The target is a CAP domain-containing protein from Micrococcales, possibly a single domain of it: MGLAVAPLPDGRPMVVVVLGYRADDGAIPAASQGAEEALVLTNAERAAFGLPPLTVSADLNTAAQVQADHQASIGEMTHDGNGGFGERLGAVGYRTGAENVAVGQRSVAEVVQGWISSPGHHANIVNEDMTEMGFAVAFGSDGRAYYAQTFGTR

The starting design is a helical minibinder of 90 residues: DEEREEIRERFKSLIDQNPKLREVLRKALRGEPVSPEEALEFQSILYGNLELWRAFAAFVLVAGASEESEKLMKAIRKIFRAAYEAAKAQ

Structure prediction before any mutation:
């Protein structure tokens, strides 16, 4: 039974939505729902390793969106573009961070599980020095979704 | 509350429906040895089933709600640690 407090548009609480992955927490839909779903799934993995949860950063979402848009515009999964990752991270006020990218997955859950299953990407997810994350998706003219997950610490 | 209970029971039900997950988790809860192969398989099944992985993520949000939930999280952490060390040795 949903309550309208920071809930999805249909009034269901976020806790119920996360369990069923139904869009029903209104506090999340006004922001990027993809970033909140990615956060919850990333934090589940971190919890399995005994790490504290990350929080979503609007600035890191911006950095992630820049990279997702770049990838979509060129039709290529890459860490390059816009002066490189370090430049993109610095542009949003972070000195320390990491980045995961992907292409082609059909859902946020699928892309996060893909990163978890890849040792290099997994290392970013369970990096104990990170405190915040951002997430974004963009669609290329090839019909594929391009993803970026950006981690940072202040 | 009722929502936390539903989340907890959903995850437990999905675990119980998979004999391999159920067996490995039971071993971890009882302090019995979990081999590197068993730990890797547990993790692989969990990640490979989106419904189960989403249920796990929801469970994590409420895991501090009860002693039973905390014991379950501790067992899962032991399994994940064993799987990580096994994969790293590859």
């Amino acid at each position: 039974m949903g309550l309208a407090v920071a809930p999805l548009p249909d009034g269901r609480p976020m806790v119920v939505v996360v369990l069923g992955y139904r869009a029903d927490d209104g506090a999340i839909p006004a922001a990027s729902q993809g970033a909140e779903e990615a956060l919850v799934l990333t934090n589940a993995e971190r919890a399995a390793f005994g790490l504290p949860p990350l929080t979503v950063s609007a600035d890191l979402n911006t950095a992630a969106q820049v990279q997702a848009d770049h990838q979509a515009s060129i039709g290529e999964m890459t860490h390059d573009g816009n002066g490189g990752f370090g430049e993109r991270l610095g542009a949003v006020g972070y000195r320390t961070g990491a980045e995961n990218v992907a292409v082609g997955q059909r859902s946020v859950a699928e892309v996060v599980q893909g990163w978890i299953s890849s040792p290099g990407h997994h290392a970013n997810i369970v990096n104990e020095d990170m405190t915040e994350m951002g997430f974004a998706v963009a669609f290329g003219s090839d019909g594929r979704a391009y993803y970026a997950q950006t981690f940072g610490t202040r | 509350d009722e929502e936390r209970e539903e989340i907890r029971e959903r995850f437990k039900s999905l675990i119980d429906q998979n004999p391999k997950l159920r067996e490995v988790l039971r071993k971890a809860l009882r302090g019995e040895p979990v081999s590197p192969e068993e730990a890797l398989e547990f993790q692989s099944i969990l990640y490979g089933n989106l419904e189960l992985w989403r249920a796990f993520a929801a469970f994590v949000l409420v895991a501090g709600a009860s002693e039973e939930s905390e014991k379950l999280m501790k067992a899962i952490r032991k399994i994940f640690r064993a799987a990580y060390e096994a994969a790293k040795a590859q």

The site centres on two helical stretches of the target. One presents Leu41, Ala44, Glu45, Ala47, Ala48 and Phe49, and the other Ala109, Gln113 and Ile116. The binder meets this largely nonpolar surface mainly with its third, fourth and fifth helices. Every structure and outcome here is computed, and none has been measured.

## Variant 1: Leu61Ala and Phe80Leu

Do Leu61Ala and Phe80Leu weaken or strengthen the binder's grip?

Result: They sharply weaken the predicted grip. In the starting design, binder Leu61 rests on target Val40, and binder Phe80 covers target Ala48 and Phe49. With both side chains smaller, no reliable binding pose emerges. Lost nonpolar contact is a plausible cause, though neither mutation can be singled out.

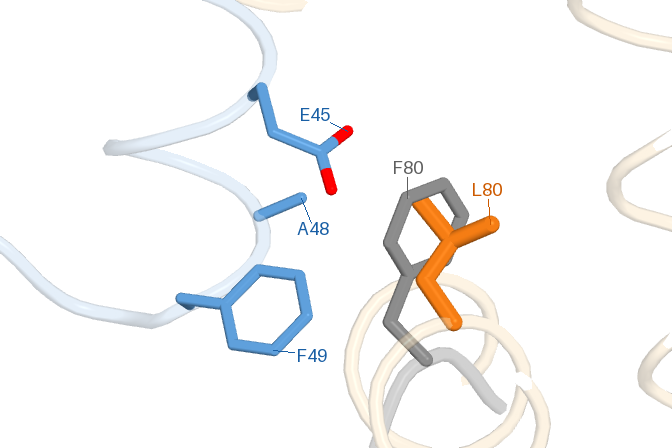
Phe80Leu near target Glu45, Ala48 and Phe49, with the old side chain in gray, the new one in orange and target residues in blue. Throughout, dashed lines are the polar contacts of just the one model drawn; the text goes by what most predictions agree on, which may be fewer bonds.

## Variant 2: Leu46Phe and Arg54Asn

Does the Leu46Phe, Arg54Asn variant bind less or more avidly than the starting design?

Result: Far less avidly, by prediction. Binder Leu46 has no lasting target contact, while Arg54 lies against target Tyr21 and forms a salt bridge with target Glu37. Asparagine is too short and uncharged to replace that bridge, but the bulkier Phe46 could also be why the pose becomes uncertain.

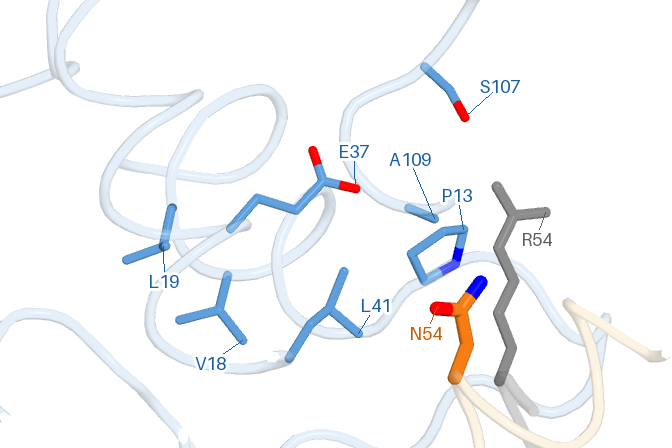
Arg54Asn, with target Leu19, Glu37 and Leu41 among the residues drawn.

## Variant 3: Ser44Glu

Does Ser44Glu help, hurt or make no difference?

Result: It hurts predicted binding badly. Binder Ser44, in the third helix, makes no consistent contact with the target, yet glutamate here leaves the complex without a dependable pose. The contacts do not explain the loss.

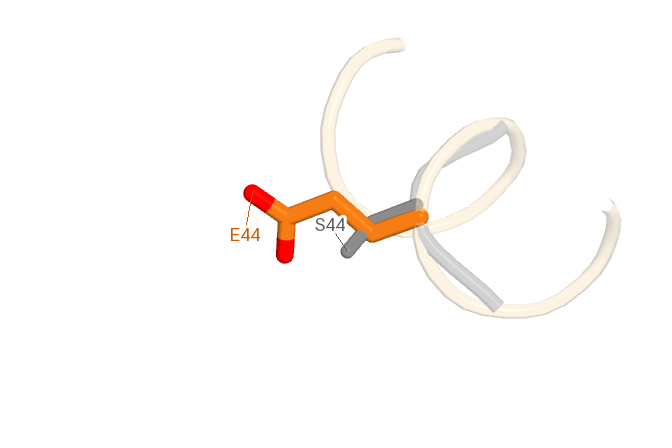
Ser44Glu, with no target residue close enough to be drawn.

## Variant 4: Tyr47Asn and Phe80Pro

How does the Tyr47Asn, Phe80Pro variant compare with the starting design in affinity?

Result: Its predicted affinity falls far short. Binder Tyr47 hydrogen-bonds to target Glu45 and leans on target Ile116, while binder Phe80 covers target Ala48 and Phe49. The variant loses both rings and gains a proline, which tends to break helices. Either change could account for the lack of a credible pose.

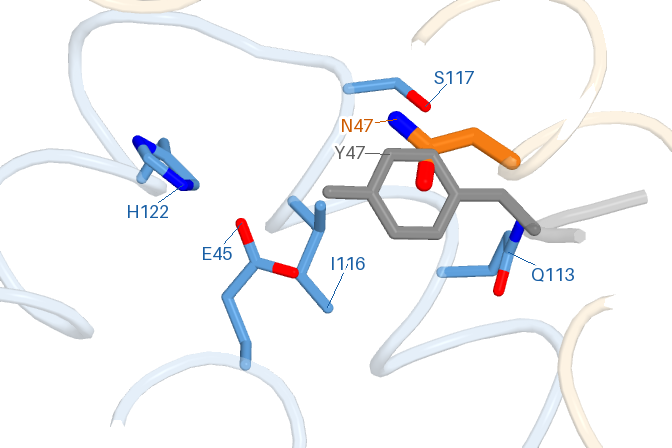
Tyr47Asn beside target Glu45, Gln113 and Ile116.

## Variant 5: Trp53Tyr and Ala57Arg

Do Trp53Tyr and Ala57Arg improve binding, or are they a liability?

Result: Together they are a major predicted liability, and no trustworthy pose remains. Binder Trp53 bridges the two target stretches, touching Leu41, Gln113 and Ile116. Binder Ala57 sits against target Val40 and Leu41. Tyrosine probably fills less of the first space, and a long, charged arginine may crowd the second.

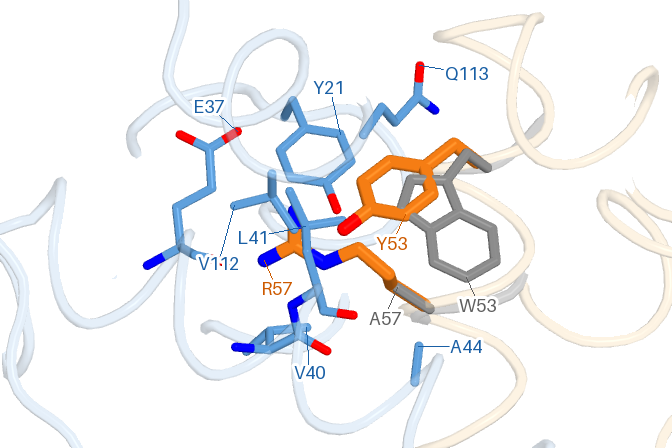
Trp53Tyr and Ala57Arg laid onto the earlier design's pose, near target Val40, Leu41 and Gln113.

## Variant 6: Phe56Tyr and Leu61Ala

Do Phe56Tyr and Leu61Ala loosen or tighten the grip?

Result: They loosen the modelled grip, and the pose moves. Binder Phe56 lies across target Ala44 and Ala48. Tyrosine keeps the Ala44 contact and adds a hydrogen bond to its backbone, but loses Ala48. Binder Ala61 gives up the leucine's contact with target Val40. The new bond apparently cannot make up for the lost packing.

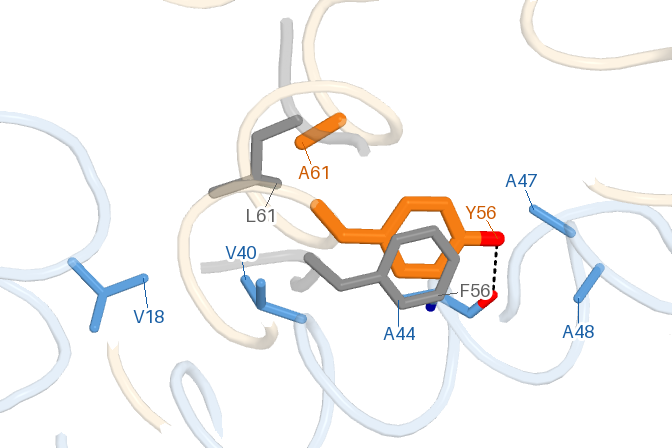
Phe56Tyr and Leu61Ala facing target Val40, Ala44 and Ala48.

## Variant 7: Glu3Arg and Ile15Val

Does the Glu3Arg, Ile15Val variant bind less or more avidly than the starting design?

Result: More avidly, as computed. Both positions are in the binder's first helix. Glu3 only grazes target Met1 and Pro13, and Arg3, Ile15 and Val15 have no persistent target contact. The pose shifts, but the contacts offer no clear reason for the gain. This becomes the best design so far, and both mutations carry forward.

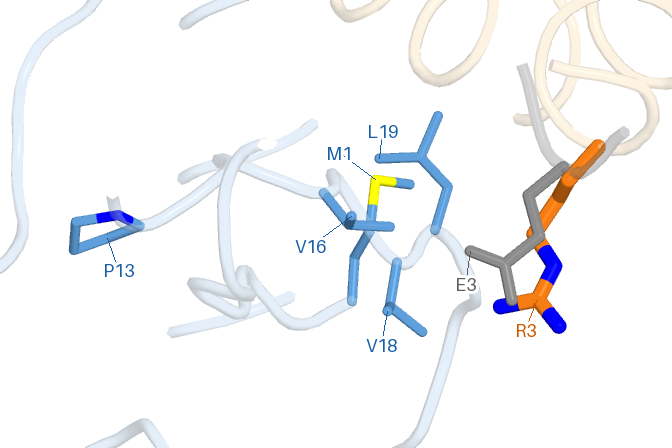
Glu3Arg near target Met1, Pro13 and Leu19.

## Variant 8: Gln43Arg

Is Gln43Arg helpful, harmful or neutral?

Result: It is very harmful to predicted binding. Binder Gln43 has no regular target contact, and arginine merely brushes target His122. The binder repositions, bringing its Phe80 against target Glu45. These small contact changes do not account for so large a drop.

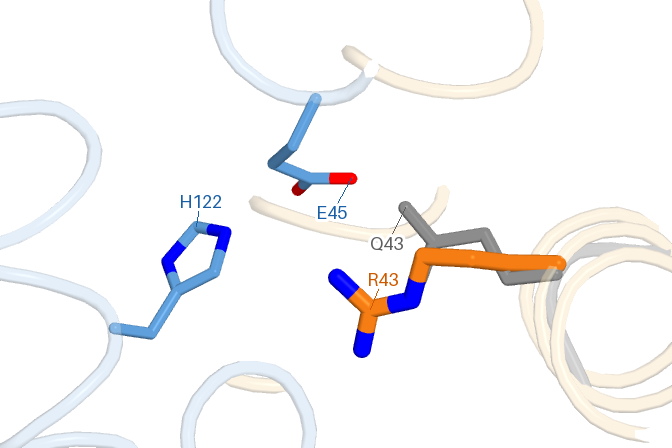
Gln43Arg near target Glu45 and His122, with the old binder laid onto the new pose.

## Variant 9: Ala57Val

How does Ala57Val compare in affinity with the best design so far?

Result: It falls well short in predicted affinity. Binder Ala57, in the fourth helix, fits against target Val40. With valine, no convincing pose is found. Its branched side chain may need more room than this particular arrangement of the interface allows.

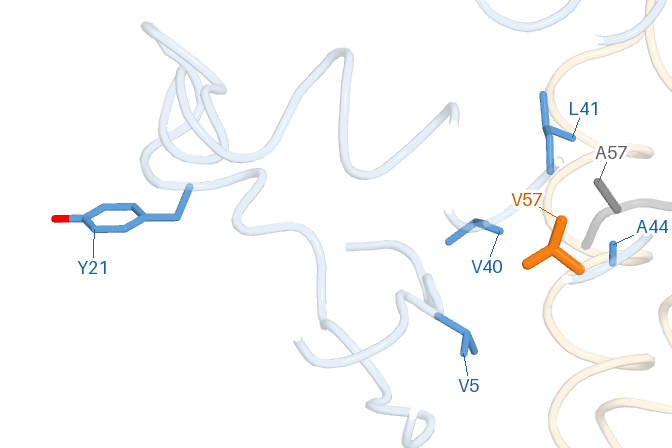
Ala57Val beside target Val40, Leu41 and Ala44.

## Variant 10: Trp53Asn

Is Trp53Asn an improvement or a liability?

Result: It is a severe liability for modelled binding. In the best design so far, binder Trp53 touches target Leu41, Ala109, Val112, Gln113 and Ile116. Small, polar asparagine cannot cover that mostly hydrophobic patch, which is probably why the variant has no reliable pose.

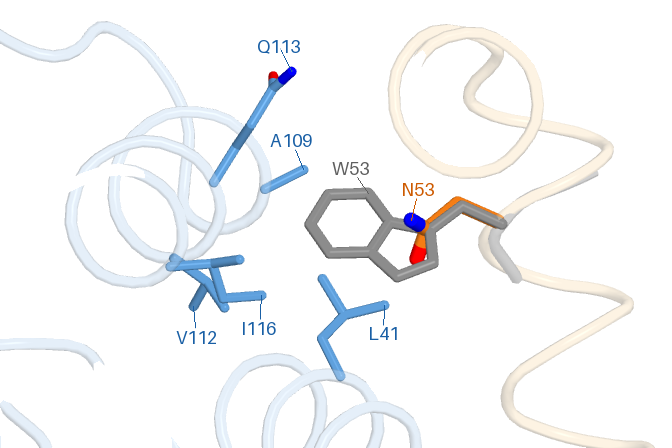
Trp53Asn laid onto the earlier design's pose, among target Leu41, Ala109, Val112, Gln113 and Ile116.

## Variant 11: Arg54Leu and Ala57Val

Do Arg54Leu and Ala57Val weaken or strengthen the grip?

Result: They weaken the predicted grip, though less than Ala57Val alone. Binder Leu54 loses the arginine's salt bridge to target Glu37 and only skims target Val15, Leu41 and Ala109. Position 57 moves from target Val40 to Leu41 and Ala44.

In the shifted pose, binder Tyr47 trades packing on target Gln113 for Glu45, and binder Met73 reaches target Ala48. Binder Leu50 and Phe56 lose target Ala109 and Ala44, respectively. The move seems to accommodate valine at a cost elsewhere.

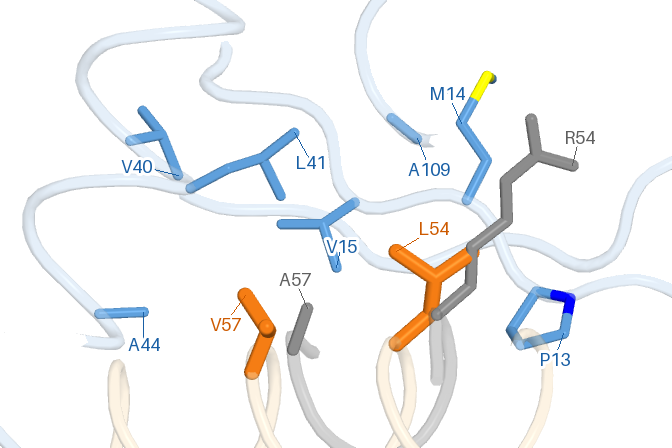
Arg54Leu and Ala57Val near target Val15, Val40, Leu41, Ala44 and Ala109.

## Variant 12: Ala57Val and Phe80Leu

Does the Ala57Val, Phe80Leu variant bind less or more avidly than the best design so far?

Result: It is predicted to bind more avidly. Binder position 57 switches from target Val40 to Ala44, and Leu80 keeps target Phe49 while releasing Ala48. As the pose shifts, target Ala48 gains packing from binder Met73 and a backbone hydrogen bond from binder Arg77. Binder Tyr47 again trades packing on target Gln113 for Glu45. Binder Leu50 leaves target Ala109, and the salt bridge from binder Arg54 disappears.

Ala57Val alone fares badly on the same background, so Phe80Leu rescues it, perhaps by letting the binder settle where valine fits. Both mutations carry forward in the new best design so far.

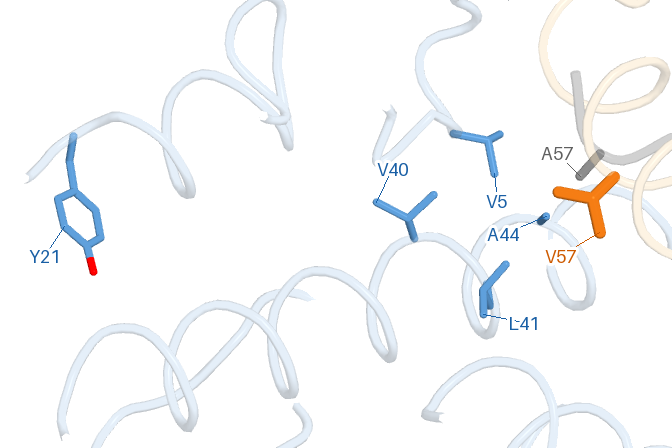
Ala57Val with target Val40, Leu41 and Ala44 nearby.

## Variant 13: Trp53Tyr and Met73Tyr

Do Trp53Tyr and Met73Tyr help, hurt or leave binding unchanged?

Result: They hurt greatly in the prediction, leaving the pose unresolved. Binder Trp53 still spans the patch from target Leu41 to Ile116, and binder Met73 rests on target Ala48. Shrinking the tryptophan is a likely cause, given the earlier losses at that position, but a stiff ring replacing flexible methionine could contribute.

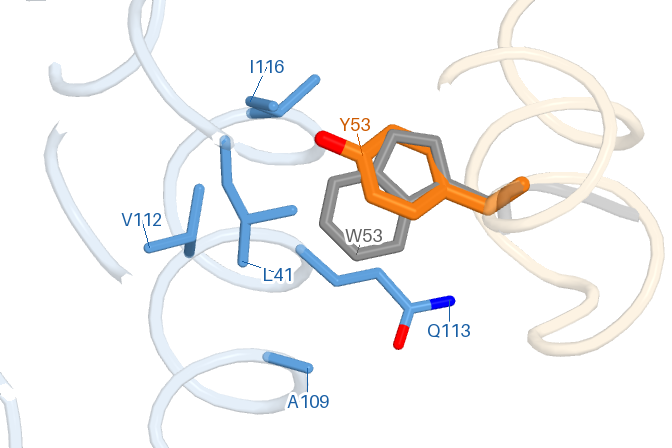
Trp53Tyr laid onto the earlier design's pose, against target Leu41, Val112, Gln113 and Ile116.

## Variant 14: Tyr47Phe and Arg54Leu

How does the Tyr47Phe, Arg54Leu variant compare in affinity with the best design so far?

Result: The two match closely in predicted affinity, although the pose shifts. Binder Phe47 loses the hydroxyl's hydrogen bond to target Glu45 but keeps the packing on Glu45 and Ile116, plus its own backbone's bond to target Gln113. Binder Arg54 by now only grazes target Ala109, and Leu54 instead meets target Pro7. The ring at 47 seems to matter more than the hydroxyl, unless the mutations offset each other. Neither is kept.

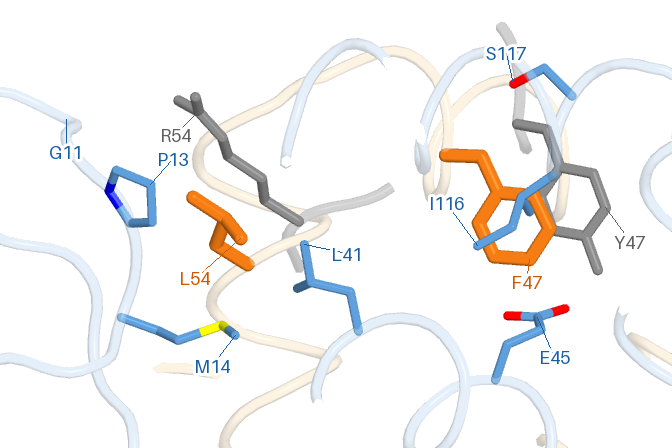
Tyr47Phe and Arg54Leu, with target Leu41, Glu45 and Ile116 among the residues drawn.

## Variant 15: Leu50Met

Does Leu50Met improve binding, or is it a liability?

Result: It improves predicted binding and is kept. Binder Leu50, in the fourth helix, makes only glancing contact with target Gln113. After a shift in pose, methionine lies against target Ala109, Glu110 and Gln113. Its longer, unbranched side chain probably reaches surface that leucine misses.

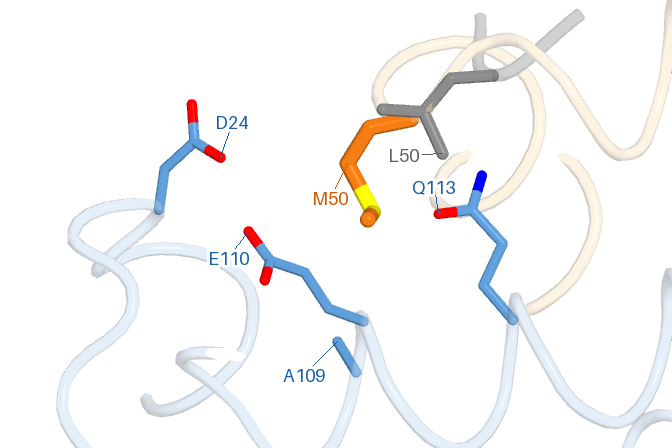
Leu50Met beside target Ala109, Glu110 and Gln113.

## What this target wants

The best design overall carries Glu3Arg, Ile15Val, Leu50Met, Ala57Val and Phe80Leu. It has a confidently modelled interface and is predicted to bind far better than the start.

Its sequence is: DERREEIRERFKSLVDQNPKLREVLRKALRGEPVSPEEALEFQSILYGNMELWRAFVAFVLVAGASEESEKLMKAIRKILRAAYEAAKAQ

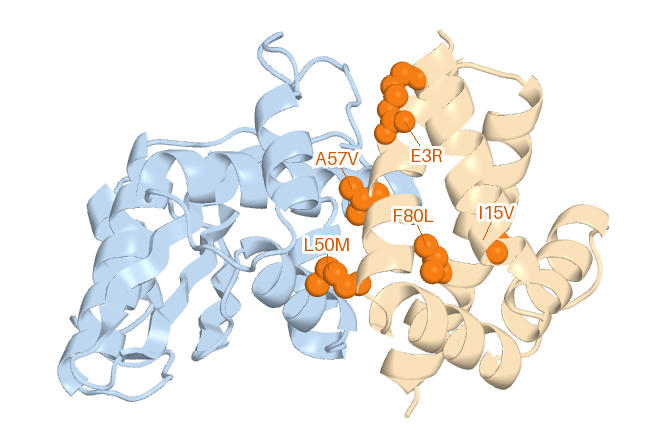
The whole final complex, with the target in pale blue, the binder in pale orange and side chains that differ from the start as orange spheres.

The predictions favor a hydrophobic centre built on binder Trp53, covering target Leu41, Ala109, Val112, Gln113 and Ile116. Beside it they favor methionine at binder position 50 and an aromatic ring at 47, against target Glu45 and Ile116.

The target's Ala44, Ala47 and Ala48 take nonpolar partners: binder Phe56, Val57, Val60 and Met73. Target Phe49 is surrounded by binder Arg77, Leu80, Arg81 and Tyr84, with both arginines hydrogen-bonding to the target's backbone. Several of these positions are never varied, so their importance is inferred from contacts alone. The starting salt bridge to target Glu37 appears dispensable in the later pose.

The predictions argue against replacing binder Trp53 with smaller side chains, and against Arg43 or Glu44 in the binder. Ala61, Arg57 and Pro80 also appear only in poorer variants, though always alongside another mutation. Finally, binder positions 57 and 80 are best chosen together, since valine at 57 is favored only when paired with leucine at 80.